User: Which surface of this DUF928 domain-containing protein does my nanobody cover?

Target: MKKLFISVLVAALSISYEIEAQTIQNKKKITFSAPTNRKRIPQQISSSMSRGCQRNLPKVTLLTPPEFVGTTTSKQTEVFIYFQEKPTNSPIYLTLSKFDESQAIIEKQVEIAQEGVTKIQLPIELEVDQIYQWSITLVCQSHPKRIDENEEVSGLIERVDLPPVLSRKINQASTWEQANLYASQGIWHESLKFTQNTPQFNELLKQVGIKIEKRQI

Starting nanobody: QVQLVESGGGLVQAGGSLKVSCAASGRTDSIAATAWFRQAPGKEREFVSGILPLGSTYYADSVKGRFTISRDNTKNTVSLQMDSLKPEDTAVYYCAASEEYLIKYDKPSDYDYWGQGTQVTVSS

Backbone model:
């Protein structure tokens, strides 16, 4: 009986510590500081009106700033998307092209395991100081040769150099400190990466005006 | 793992047209890019045209406006329609496929799979 009582007490204290640690993490504030030299997105890129597939395709949102070019410092660049519901009957492609070039340089099928947020690693290393257009294309299966029935959502991304001061700080930093450093430097994609599964992820989305619509029944 | 088979080559007069086709079999879902190359006698293999899974296309300058690459995903077939043919288009045409995502499409060494080739001869 004493051994069982002590084990139950230790388990209860461990659960209380984990709850308190999660509460402290949830109260941390993060602020994204858009760089003064940020590049604005041309109006024509931000609007598209296409006839979708005759089938009802799931809604996708790119988790990238809608009014300026989101940046990354990573050689192995990761982007985030949000699906309102899990796609089940539509091939999904990531497409990537240099800005102002009409032809895609990459067309990669991606797997979407669930609704909500999905992280996608770009399959190439981006050139520093080059703006790329990236897109998610939902393929309509009703007719393979009718590309105009596919649905596409596009955004811009630019790889920039990692400032030397930030590089040194990151090598010594916790996950929270990395997120805060990237956000304070206006580096979008790594701000999202290091806030995954925290309330600060959604706070960053709100700060740049990204709107997510959750599925309604 | 991927097999490529070309067809449709032959003899045609200058100014004529010919269509070559490349049928893919095996693990075709792993293909990131498909391209046509050609090799004339005594020359190095040169890029002609390429196509990506969603239909983005690339052309060498020497064939732009005369050649059209296309894909039929239901048949796993990539075709090259060659119009306004010239004697300098005479070559063995090779279909090639890569499983790797490429930034440049014109390097033969970047392609993992090759067909046996099909002869195209353009007479003057």

Reply: It covers the target's strand from I105 to K108, the loop residues Q103 and A104 before it, and neighbours including Y93, P123 and I124. All structures and binding effects here come from computation rather than measurement. Numbering is sequential along each chain, with no antibody scheme. The binder engages mainly through CDR2 (L52, L54, S56, T57, Y58) and CDR3 (Y101, I103, Y105).

User: In the first round, after L54D, S56Y and I103W, does it bind more or less avidly?

Reply: Far less avidly, the prediction suggests. Originally, binder L54 rests against target Y93, E107 and T137, S56 hydrogen-bonds to target E107, and I103 meets target I124. The variant cannot be placed reliably. Aspartate may repel E107, and the larger rings may crowd the interface, but no single substitution can be blamed.

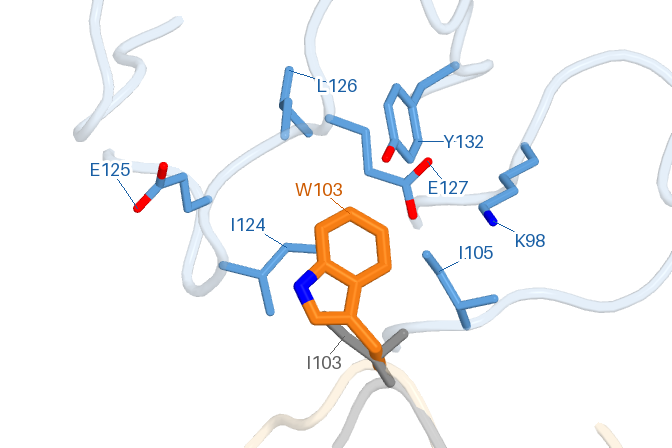
I103W overlaid on the earlier pose near target I105, I124 and Y132, with the old side chain gray, the new one orange and target residues blue. The close-ups each come from a single predicted structure, whose polar contacts are dashed; the text follows the consensus of the predictions, so the two can differ.

User: Does Y101W make the association less stable?

Reply: Yes, it is predicted to be much less stable. The CDR3 tyrosine lies against target I106, K108 and P123, whose hydrocarbon portions suit an aromatic ring. Tryptophan yields no dependable binding arrangement in this sequence, so the cause is unclear.

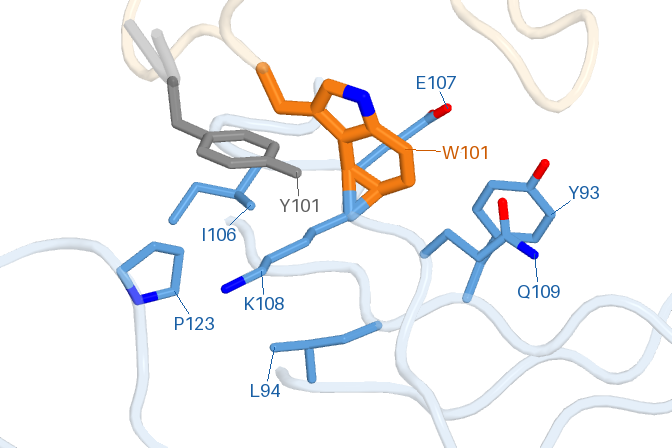
Y101W beside target I106, K108 and P123.

User: Should L102P be avoided?

Reply: Yes, predicted binding drops sharply. Binder L102 only grazes target I106 and I105, yet the proline variant has no convincing placement. Proline restricts the backbone and removes an amide hydrogen, so it may distort CDR3 between two contacting residues.

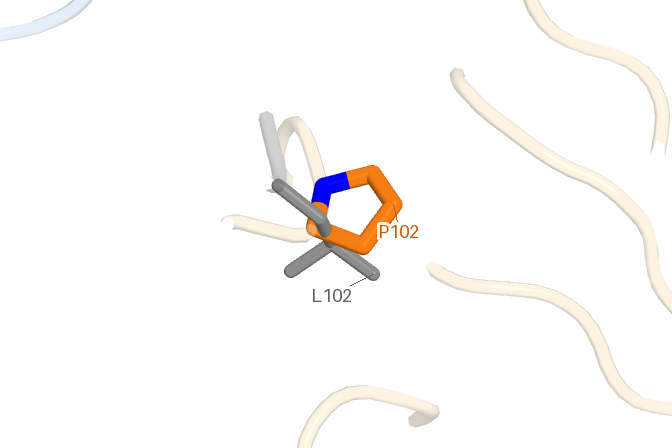
L102P overlaid on the earlier pose, with no target residue close enough to draw.

User: What does Y101L do to affinity?

Reply: It greatly reduces the computed affinity, and the binding geometry becomes uncertain. Leucine is hydrophobic but lacks the broad, flat face that tyrosine offers target I106, K108 and P123. Hydrophobicity alone therefore seems insufficient there.

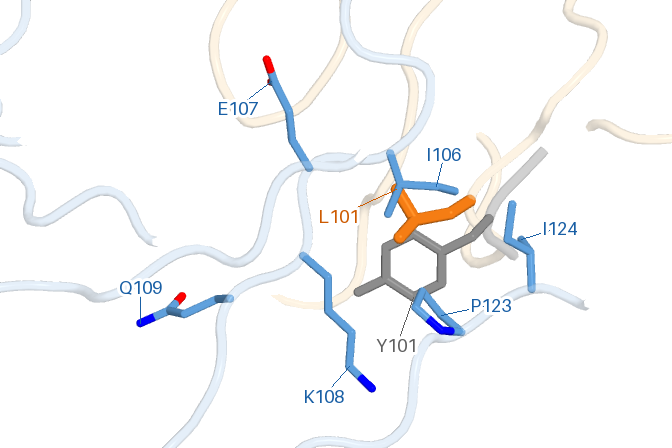
Y101L overlaid on the earlier pose near target I106, K108 and P123.

User: How would you describe the impact of T57Q?

Reply: Positive, according to the prediction, and this variant replaces the start as the incumbent. Both threonine and glutamine at this CDR2 position make a backbone hydrogen bond to target Q103, so the contacts do not explain the gain.

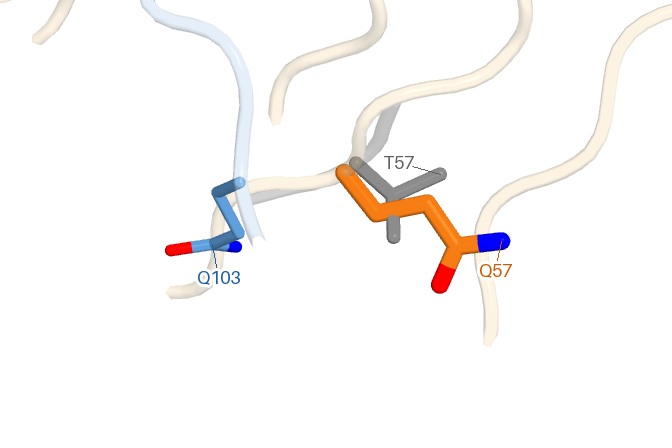
T57Q beside target Q103.

User: With Y101W on top of T57Q, is binding more or less avid?

Reply: Far less avid in the model. Tyrosine's fit against target I106, K108 and P123 again gives way to an uncertain placement. T57Q is apparently not enough to make the larger ring acceptable.

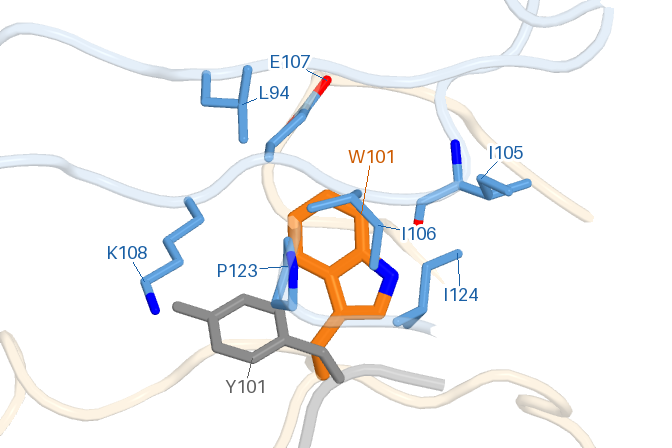
Y101W overlaid on the earlier pose near target I106, K108 and P123.

User: Does L52R destabilize the association?

Reply: Yes, a large loss of stability is predicted. In CDR2, L52 sits against target I105 and E107. Arginine could in principle pair with that glutamate, but no trustworthy complex emerges. A long, charged side chain may fit poorly where leucine provides compact, nonpolar contact.

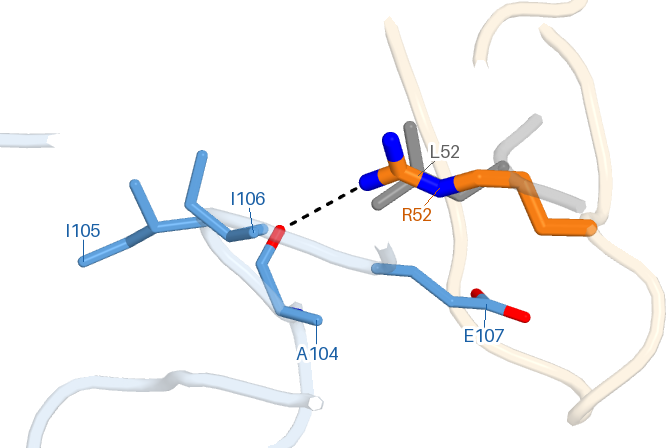
L52R beside target A104, I105, I106 and E107.

User: Is I103M a substitution to avoid?

Reply: No, it boosts predicted binding and joins T57Q in the incumbent. Just before this round, binder I103 only brushes target I105 and I124. Methionine settles against both and also reaches target E127 and Y132. Its longer, unbranched side chain probably follows this largely hydrophobic patch more closely. The gain comes despite the loss of a salt bridge between binder framework D72 and target K145.

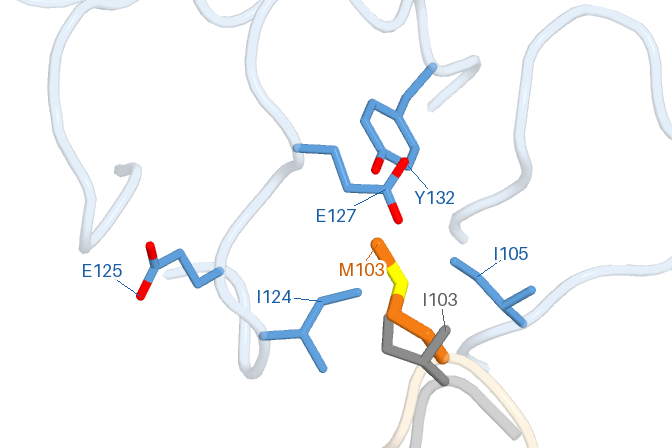
I103M among target I105, I124, E127 and Y132.

User: What happens to affinity with P53W?

Reply: It is expected to fall steeply. P53 in CDR2 makes only glancing contact with target Y93 and E107, and the tryptophan variant finds no reliable position. Proline may matter for shaping the loop between binder L52 and L54, or there may be no room for so large a ring.

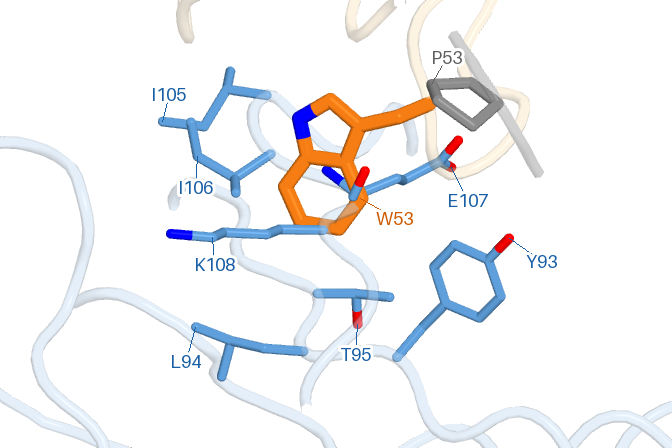
P53W overlaid on the earlier pose near target Y93, T95 and E107.

User: What is the impact of S56Q?

Reply: Strongly negative, by the prediction. In the incumbent, S56 of CDR2 hydrogen-bonds to target E107 and the backbone of target A104. Glutamine keeps the A104 bond and leans on target Q103 and A104, but loses the bond to E107. Binder L52 also loses its packing with target I105, as does M103 with target E127. The longer side chain may nudge the binder out of position.

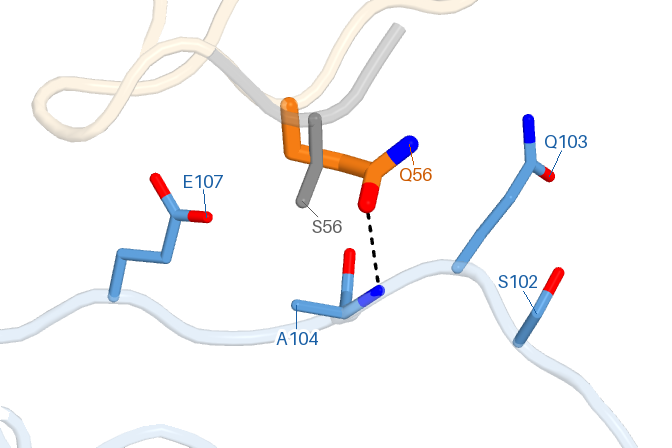
S56Q beside target Q103, A104 and E107.

User: After S98L, E100K and Y101W together, does the nanobody bind more or less avidly?

Reply: More avidly, the model indicates, so all three CDR3 substitutions enter the incumbent. W101 keeps tyrosine's contacts with target I106, K108 and P123 and adds E107, while binder M103 loses target E127. Positions 98 and 100 make no lasting target contact before or after.

Tryptophan cannot take the credit alone, having fared badly in both rounds where it is the only substitution. L98 or K100 may alter the loop's shape or charge favorably, or M103, absent from those rounds, may help accommodate the ring.

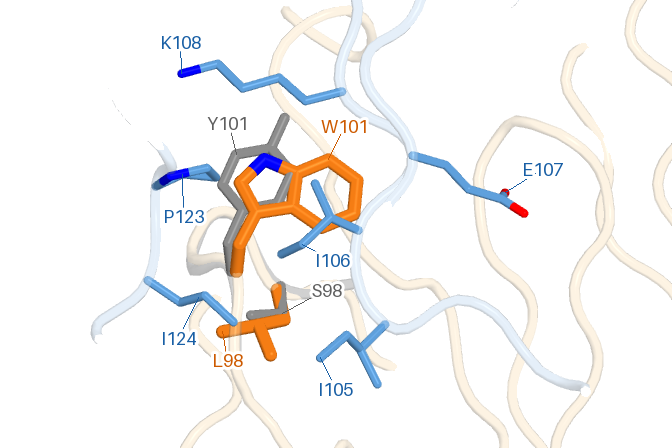
Y101W and S98L, with target I106, E107, K108 and P123.

User: Does L54S make the complex less stable?

Reply: Yes, far less stable as modelled. L54 in CDR2 presses against target Y93 and E107 and makes a backbone hydrogen bond to E107. With serine, the binder's placement is unresolved. A small polar side chain probably cannot replace leucine's cover over the Y93 ring.

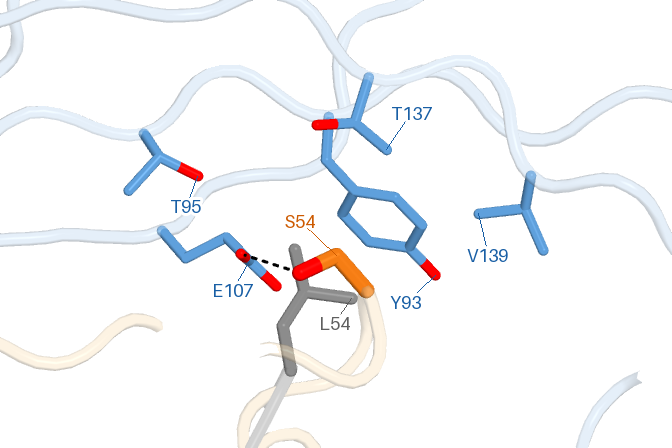
L54S near target Y93, E107 and T137.

User: Should the combination of L52H, S56I and Q57L be avoided?

Reply: Yes, computed binding falls heavily, with no credible docked arrangement. In the incumbent's CDR2, L52 meets target I105 and E107, S56 hydrogen-bonds to E107, and Q57 now only skims target Q103. Histidine adds polarity at a packing position and isoleucine removes the serine hydroxyl. Either could hurt, but the three effects cannot be separated.

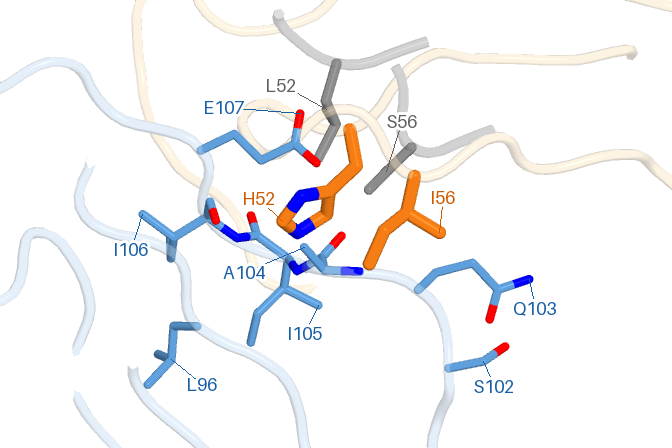
S56I and L52H overlaid on the earlier pose near target Q103, I105 and E107.

User: What does P53R do to affinity?

Reply: It lowers predicted affinity severely. Binder P53 scarcely reaches target E107, and arginine gives no dependable complex despite its complementary charge. As with tryptophan here, the cause could be added bulk or the loss of proline's constraint on the loop.

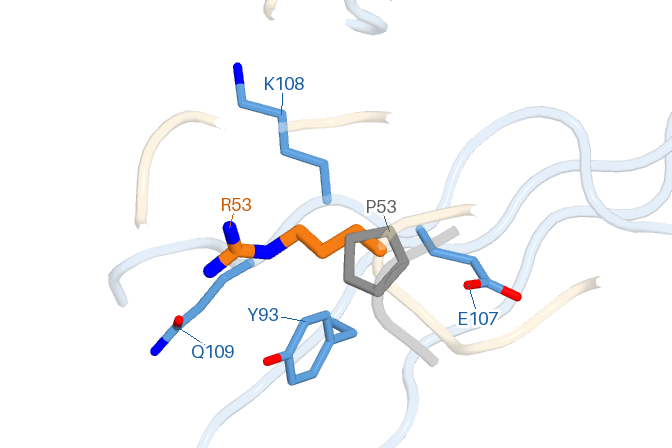
P53R overlaid on the earlier pose near target Y93, E107 and K108.

User: How would you describe the effect of L52M?

Reply: Very negative, the computation suggests. Binder L52 contacts target I105 and E107, and methionine keeps both while adding target A104 and I106. These contacts do not account for the loss, and touching more residues need not mean a better fit. Together with L52R, the result suggests a preference for leucine's compact, branched shape.

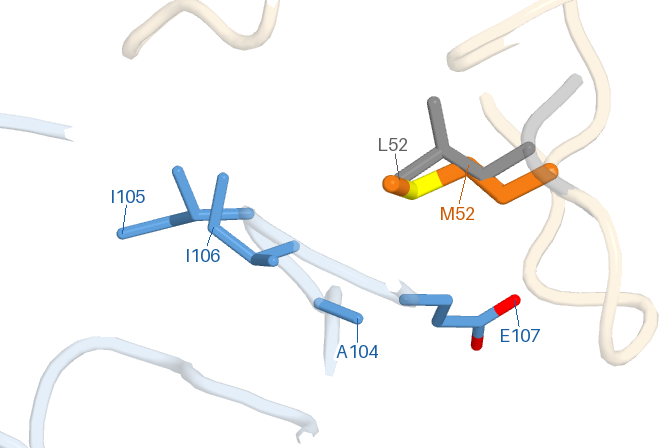
L52M beside target A104, I105, I106 and E107.

User: After L54V, is binding more or less avid?

Reply: Less avid in the prediction, though the drop is smaller than with serine. Valine retains the packing against target Y93 and E107 and the backbone hydrogen bond to E107, so no missing contact explains it. Nonpolar character probably helps here, with leucine's extra reach giving a closer fit.

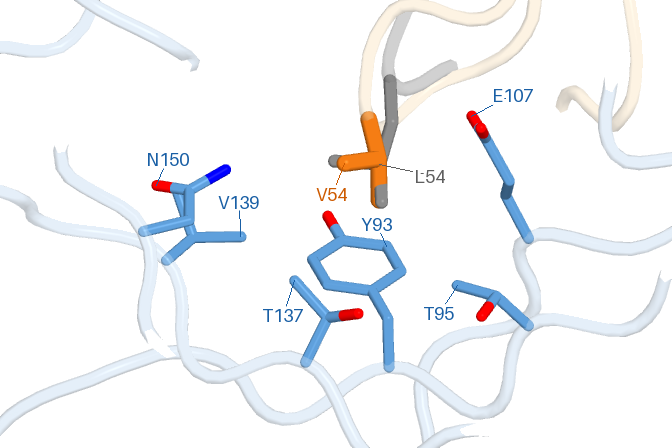
L54V near target Y93, E107 and T137.

User: Which design is best overall?

Reply: The incumbent carrying T57Q, S98L, E100K, Y101W and I103M. It is predicted to bind far better than the start, and its interface is modelled with confidence.

Final nanobody: QVQLVESGGGLVQAGGSLKVSCAASGRTDSIAATAWFRQAPGKEREFVSGILPLGSQYYADSVKGRFTISRDNTKNTVSLQMDSLKPEDTAVYYCAALEKWLMKYDKPSDYDYWGQGTQVTVSS

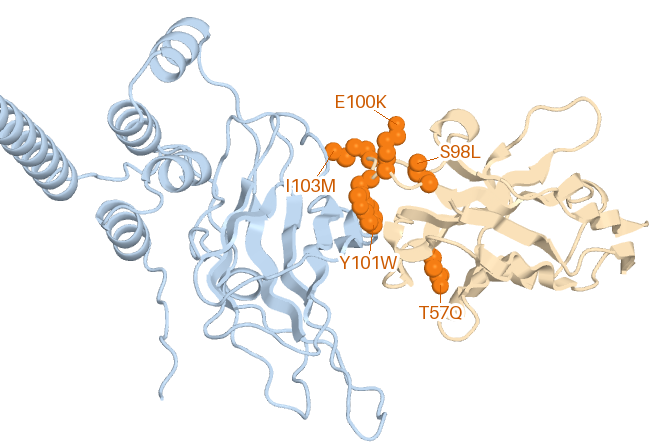
The whole final complex, with the target pale blue, the binder pale orange and side chains that differ from the start as orange spheres.

User: What does this target want from a binder?

Reply: The predictions favor close nonpolar packing around the target's I105 to K108 strand, supported by hydrogen bonds. Target E107 is central, bonding with binder S56 and the backbone at L54 and G55. Binder Y58 and Y105 bond to the target backbone at A104 and I105 respectively, though no round tests replacing them.

In CDR2, the favored side chains are leucine at 52 and 54, proline at 53, a small serine at 56 and glutamine at 57. In CDR3, they are a flexible methionine at 103, against target I105, I124 and Y132, and an aromatic ring at 101, against target I106, K108 and P123. Tryptophan is favored there only in the design that also has L98, K100 and M103.

The predictions argue against longer side chains at binder 52 or 56, bulky ones at 53, shorter or polar ones at 54, leucine at 101 and proline at 102.